# Designing a minibinder against a Streptomyces acyl carrier protein

The target is an acyl carrier protein from Streptomyces, a member of a family that carries growing acyl chains between biosynthetic enzymes.

Target sequence: MSALLTRDSVAACVRRILAQRIPADVGHIREDEPLVGEVLQLNSLAVLSVLVELEDELGVRFTDDVLVGRWFETVRDLIDIVLTGAPDGR

The starting design is a helical minibinder of 89 residues: PSKKEDRERKARLVLQFANFELNQAVDKFVKNGDEEELKEALGEVKDEALEDLKDMGGDDEDIEEVEKSVDELIEEALEEFREKKKELQ

Structure prediction before any mutation:
């Protein structure tokens, strides 16, 4: 695990990537903010694009099982998947 | 994983997430809409998926394969729409 993957650094990265895809006037993005909702207004393809950007920027690779959408309801879910690197089956 | 394996993985993922969007469109238009509106929405998902795959570095082969697969999924989505509309009658 890279030393770059602190919770604070991951959260900042997630927020920056999300901010690029939403209107600038949204303001601070909360961790409990729904990804597919009225504030962020992402669809499933947009969520995938965010995840791929996270992979490329942070040098991580998620398993397909994790990426198939069931764990990505909120901003916190994006932060947590990066910190675990994969579904925590163990 | 090789660069080829990485591109194939992204194509697979784009297809899976596009399918989620196609299914959501079906559910939306079954409740409030018609088949022509659905066809337009499904086409928009297809266009977005192909553009996203290009942005992720998908090559021409990946794009052609995903396009063919999405077209098949759209036909399945239209069939599901028709079945669900019948169930509401």
């Amino acid at each position: 695990m890279s030393a770059l993957l602190t919770r604070d650094s991951v959260a900042a990265c997630v927020r920056r990537i999300l901010a690029q895809r939403i209107p600038a006037d949204v303001g601070h993005i909360r961790e409990d903010e729904p990804l597919v909702g009225e504030v962020l207004q992402l669809n499933s393809l947009a969520v995938l694009s965010v995840l791929v950007e996270l992979e490329d920027e942070l040098g991580v690779r998620f398993t397909d099982d994790v990426l198939v959408g069931r764990w990505f309801e909120t901003v916190r879910d994006l932060i947590d998947i990066v910190l675990t690197g994969a579904p925590d089956g163990r | 994983p090789s660069k080829k394996e990485d591109r194939e993985r992204k194509a697979r993922l784009v297809l899976q997430f596009a399918n989620f969007e196609l299914n959501q469109a079906v559910d939306k238009f079954v409740k409030n809409g018609d088949e022509e509106e659905l066809k337009e929405a499904l086409g928009e998902v297809k266009d977005e998926a192909l553009e996203d795959l290009k942005d992720m570095g998908g090559d021409d082969e990946d794009i052609e394969e995903v396009e063919k697969s999405v077209d098949e999924l759209i036909e399945e989505a239209l069939e599901e729409f028709r079945e669900k509309k019948k169930e509401l009658q």

The site on the target combines hydrophobic helix residues (L45, L48, V52, L67, V68), polar groups (N43, S44, S49), charged ones (E55, R61, D64) and the loop backbone at F62. The binder meets it with helices 1 and 2. All structures and outcomes here come from computation, not measurement.

Each step makes one or more swaps in the baseline, the best design so far.

## Step 1: K28->R

Binder K28, on helix 1, has no steady contact with the target. The calculation is indifferent to the swap, and the baseline stands. Arginine keeps the charge and likewise finds no partner, while a new contact between binder F20 and target S44 brings no evident benefit.

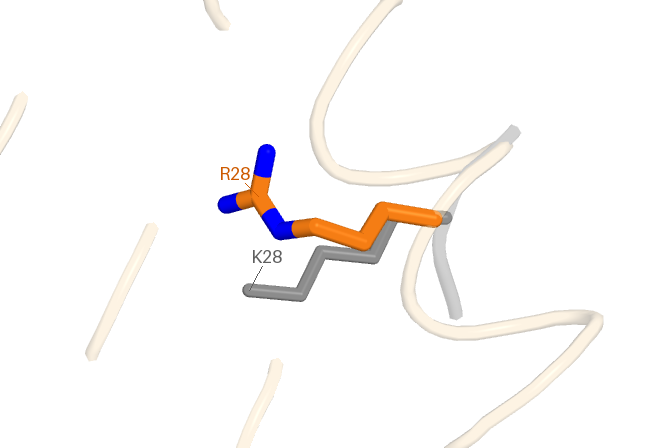
K28->R, with no target residue near enough to draw; close-ups show old side chains in gray, new ones in orange and target residues in blue. In every panel, a dashed line is a polar contact in that particular model; the text counts only contacts that most of the models share.

## Step 2: R9->I

Binder R9, on helix 1, forms salt bridges with target E55 and D64, hydrogen-bonds to the F62 backbone and packs against the like-charged R61. Isoleucine is strongly disfavored by the calculation and is dropped. The variant has no reliable docking position, probably because a short hydrocarbon supplies neither the charge nor the hydrogen-bond donors that this polar patch accepts.

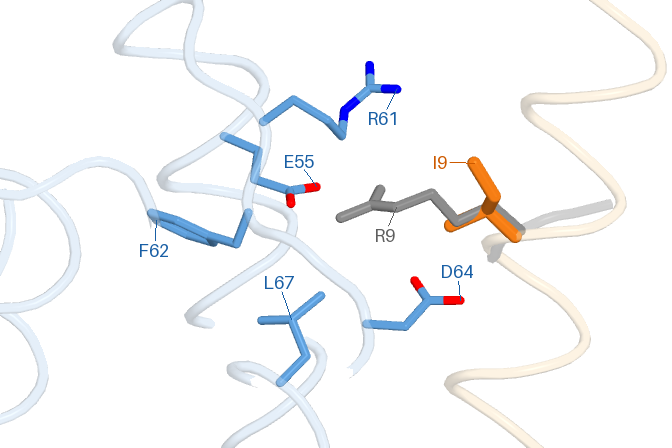
R9->I, overlaid on the baseline pose, with target E55, R61, F62, D64 and L67.

## Step 3: M56->Y

Binder M56, on helix 2, rests against target L48, S49 and V52. Tyrosine is favored by the calculation, and this design becomes the baseline.

Y56 packs on target V52. Elsewhere, binder F17 gains a backbone hydrogen bond to target S44 and contact with L51, and binder F20 meets S44. Binder R9 loses its bridge to D64, and K10 leaves target V52 and D56. A rigid ring may seat the binder better than flexible methionine does, though the gain could lie in these wider adjustments.

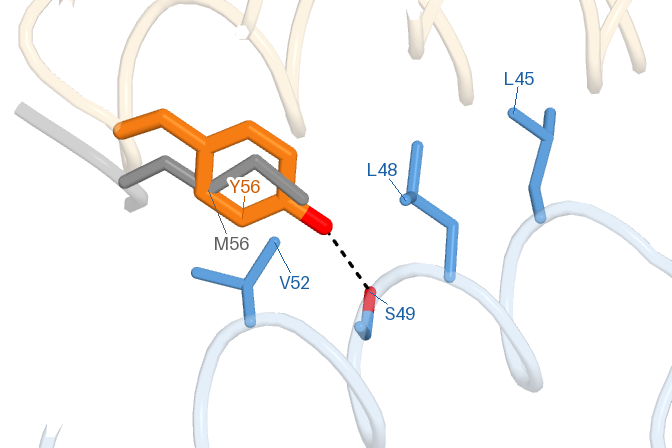
M56->Y beside target L45, L48, S49 and V52.

## Step 4: F17->L

Binder F17, on helix 1, lies against target S44, L48, L51 and L67, and its backbone hydrogen-bonds to S44. The calculation heavily disfavors leucine, so F17 stays. No dependable pose emerges. Leucine is hydrophobic too, which suggests that this patch needs the size or flat face of the ring.

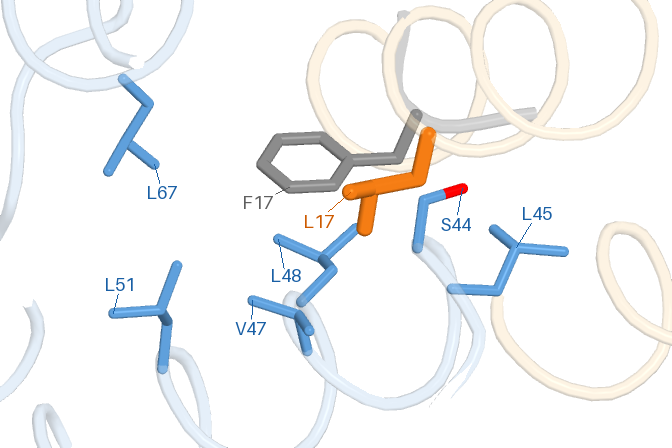
F17->L, overlaid on the baseline pose, with target S44, L45, V47, L48, L51 and L67.

## Step 5: L13->F + F17->I

Binder L13 sits one helical turn from F17, and both touch target L48 and L67. The pair is strongly disfavored and discarded, and the model cannot place the binder with confidence. A ring at 13 does not make up for losing the one at 17. That loss could explain the result, as in step 4, so L13->F cannot be judged separately.

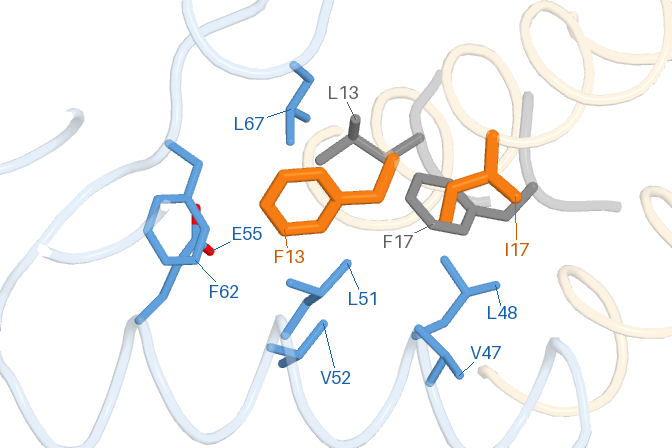
L13->F + F17->I among target V47, L48, L51, V52, E55, F62 and L67.

## Step 6: R9->F

In the present baseline, binder R9 pairs with target E55 and bonds to the F62 backbone, close to R61. Phenylalanine is disfavored by a wide margin, and the baseline holds. The binding mode becomes uncertain, suggesting that bulk cannot replace arginine's polar interactions.

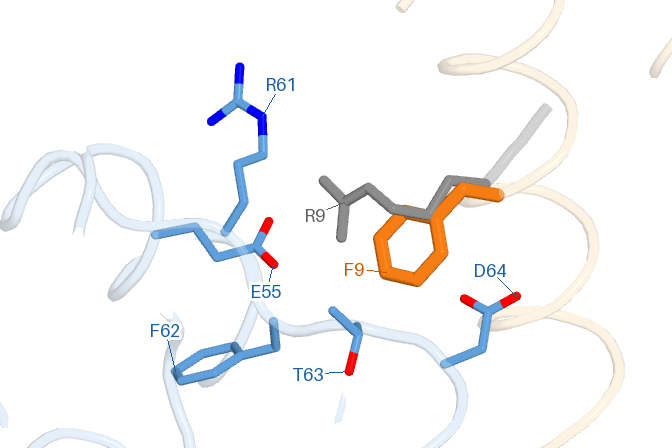
R9->F, overlaid on the baseline pose, with target E55, R61, F62, T63 and D64.

## Step 7: R9->M

This swap puts a long, flexible, uncharged side chain in place of the binder arginine that reaches target E55 and F62. The calculation strongly disfavors it, and R9 remains. Again there is no trustworthy pose. Branched, aromatic and flexible hydrophobes all fare alike, pointing to arginine's charged, hydrogen-bonding tip as the missing feature.

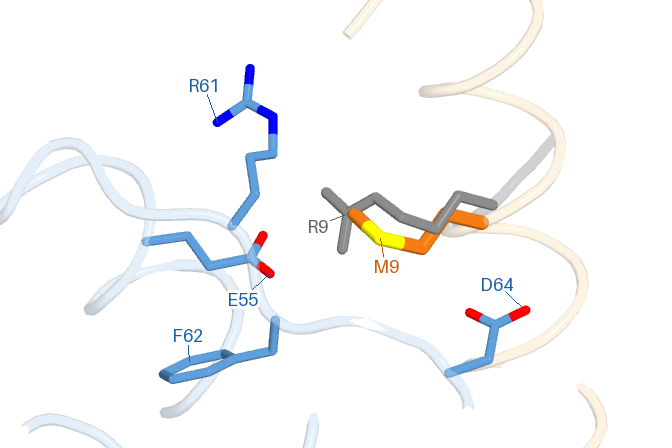
R9->M, overlaid on the baseline pose, with target E55, R61, F62 and D64.

## Step 8: F20->K + E21->D

On helix 1, binder F20 touches target S44 and W71. Its neighbor E21 packs on target N43 and hydrogen-bonds to the side chain and backbone of S44. Together the swaps are favored by the calculation, giving a new baseline.

K20 keeps only the S44 contact. D21 bonds to the side chains of N43 and S44 and the backbones of S44 and L45. Binder F17 and A18 now touch target L45, while V14 leaves L48 and F17 loses its L51 contact and backbone bond. Aspartate is well suited to capping the exposed NH groups at the start of a helix, a plausible role here, but neither swap can be credited alone.

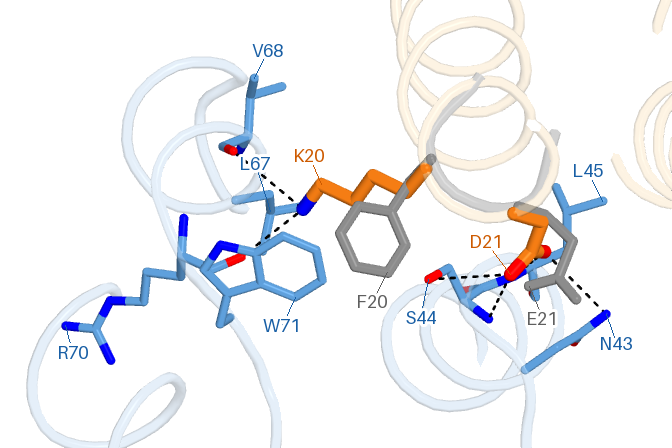
F20->K + E21->D near target N43, S44, L45, L67, V68, R70 and W71.

## Step 9: E48->Y

Binder E48, on helix 2, hydrogen-bonds to target N43 and packs on L45. Tyrosine is disfavored and is not kept. It only grazes L45, and binder D21 also loses its bond to N43, although R9 regains target D64. Glutamate probably helps organize the polar contacts around N43 in a way the ring cannot.

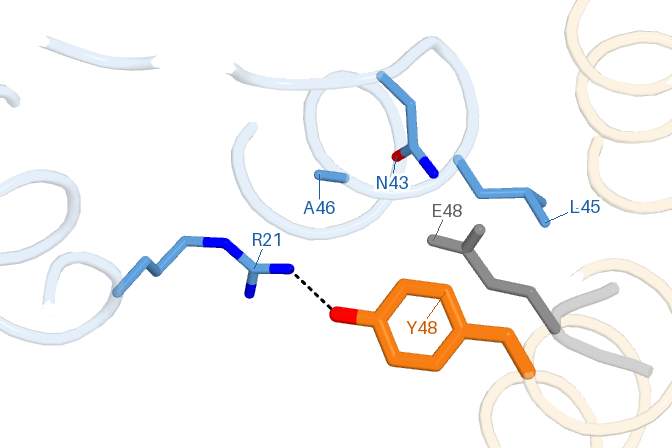
E48->Y near target R21, N43, L45 and A46.

## Step 10: K54->R + Y56->F

On helix 2, binder K54 has no stable partner on the target, while Y56 packs on target V52 and here also bonds to the S49 backbone. The calculation rates the pair level with the baseline, which is retained. R54 makes no lasting contact, and F56 packs on target L48, S49 and V52. The tyrosine hydroxyl appears dispensable, perhaps because broader packing compensates.

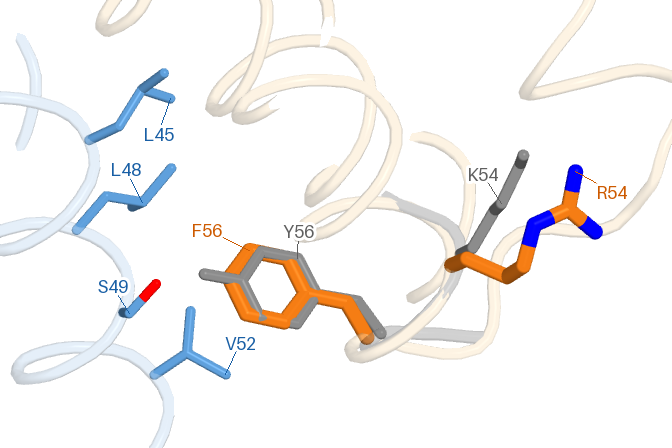
K54->R + Y56->F with target L45, L48, S49 and V52.

## Step 11: R12->P

Binder R12, on helix 1, forms a salt bridge with target D64. Proline is neither favored nor disfavored, so the baseline is unchanged.

P12 merely brushes D64. The bridges from binder D6 to target R61 and from R9 to E55 disappear, as does R9's close approach to R61. Binder R7 instead pairs with target D56, and E8 moves against target T63 and near the like-charged D64. Proline usually distorts a helix, and the contacts do not fully explain its tolerance, but these salt bridges seem exchangeable.

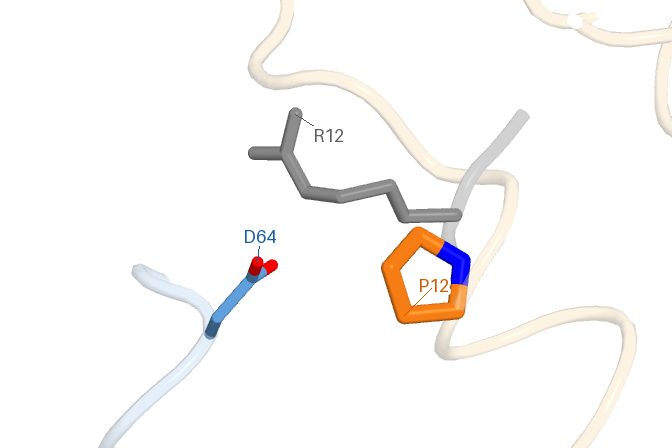
R12->P opposite target D64.

## Step 12: K3->P

Binder K3, at the start of helix 1, makes no persistent target contact. The calculation shows no preference, and K3 stays. Proline is also clear of the target, and a helix's first turn generally accommodates it well.

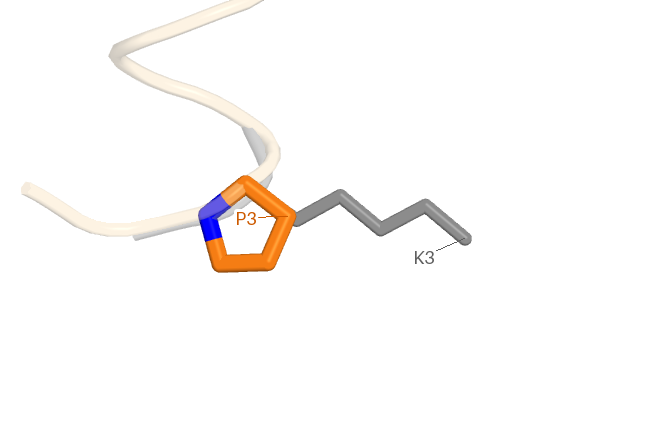
K3->P, with no target residue close enough to draw.

## Step 13: D21->S

Binder D21 hydrogen-bonds to target N43, S44 and L45. Serine is disfavored by the calculation, so aspartate is kept. S21 retains the backbone bonds to S44 and L45 but loses the side-chain bonds and packing at N43 and S44. A new bond from binder Q24 to S44 does not compensate. One hydroxyl apparently cannot serve as many partners as a carboxylate.

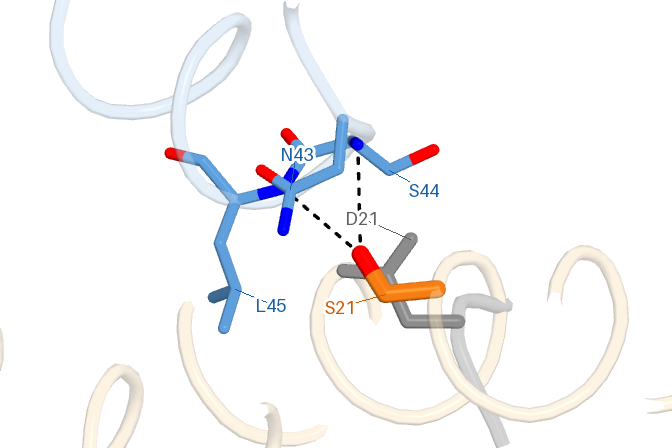
D21->S at target N43, S44 and L45.

## Step 14: N23->M

Binder N23 lies on helix 1 without a regular target partner. The swap is neutral in the calculation and is not adopted. Methionine does not engage the target either, so its hydrophobic surface probably adds nothing to the interface.

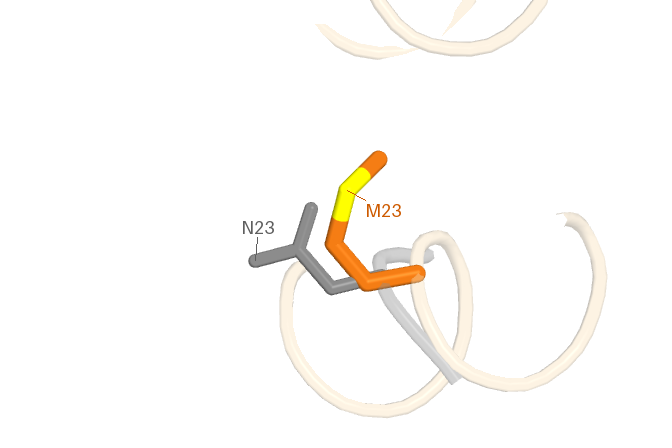
N23->M, with no target residue within drawing range.

## Step 15: K3->P + E65->M

Neither binder K3 on helix 1 nor E65 on helix 3 steadily touches the target. The result is essentially a tie, leaving the baseline in place. Both new residues stay out of the interface, which likely explains the lack of effect.

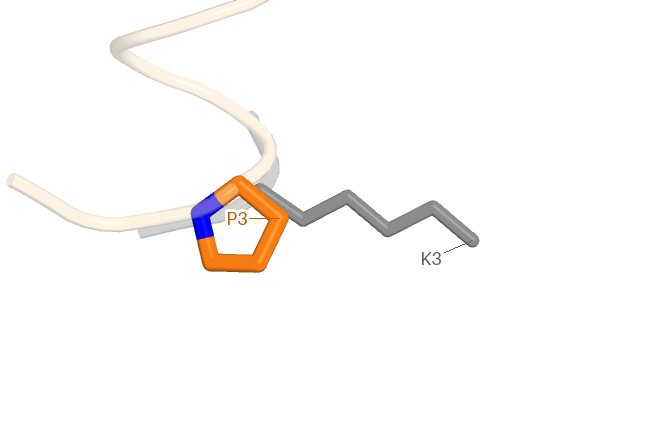
K3->P, with no target residue near enough to show.

## Step 16: Y56->I

Binder Y56 covers target V52 and bonds to the S49 backbone. The calculation sharply disfavors isoleucine, and tyrosine remains. I56 has no steady target contact, and a restored bridge from binder R9 to target D64 does not rescue it. Methionine, phenylalanine and tyrosine all reach V52, so isoleucine is probably too short or awkwardly branched.

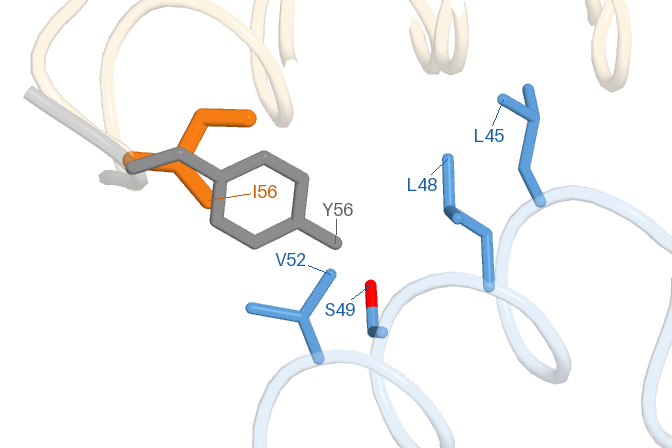
Y56->I facing target L45, L48, S49 and V52.

## Step 17: D21->E + D52->V

Binder D21 bonds to target N43, S44 and L45, while binder D52, on helix 2, lightly touches L45. The combination is disfavored by the calculation and set aside.

E21 hydrogen-bonds only to S44, and binder V52 just skims target S49. Binder F17 and A49 lose target L45, and K20 loses S44, although F17 regains L51 and Q24 reaches S44 and W71. The longer acid may fit the helix end less snugly, consistent with step 8, but the valine could also contribute.

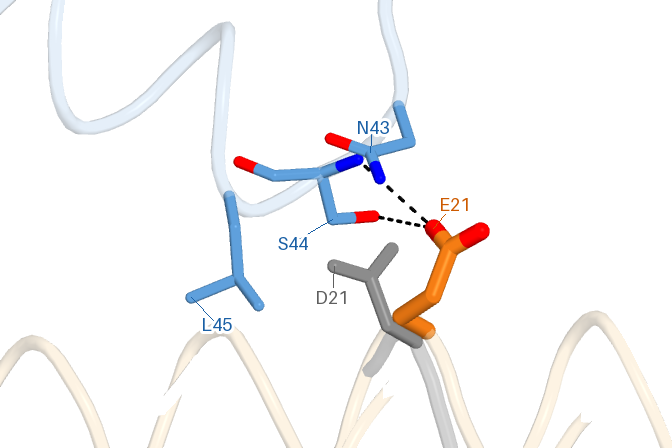
D21->E at target N43, S44 and L45.

## What this target wants from a binder

The best design carries M56->Y, F20->K and E21->D. It is strongly favored over the start, and its predicted interface is confident.

Final sequence: PSKKEDRERKARLVLQFANKDLNQAVDKFVKNGDEEELKEALGEVKDEALEDLKDYGGDDEDIEEVEKSVDELIEEALEEFREKKKELQ

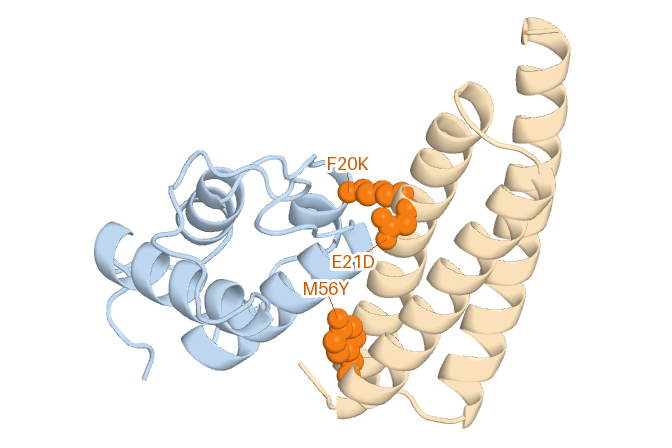
The final complex, with the target in pale blue, the binder in pale orange and side chains that differ from the start as orange spheres.

The predictions favor a hydrophobic center with polar anchors on either side. In the center, binder F17 packs on target S44, L45 and L48, with L13 beside it on L48 and L67. Binder position 56 needs enough reach to cover target V52: tyrosine is favored over methionine, and phenylalanine appears comparable.

On one side, the predictions favor arginine at binder position 9, facing target E55 and the F62 backbone. On the other, they favor a carboxylate at position 21 for target N43, S44 and L45, probably the short aspartate, with binder E48 also bonding to N43.

The changes to avoid are hydrophobes at binder position 9, smaller aliphatic residues at 17, serine at 21, tyrosine at 48 and isoleucine at 56. The salt bridges from binder D6 and R12 appear replaceable, and the swaps tried away from the interface offer no predicted gain.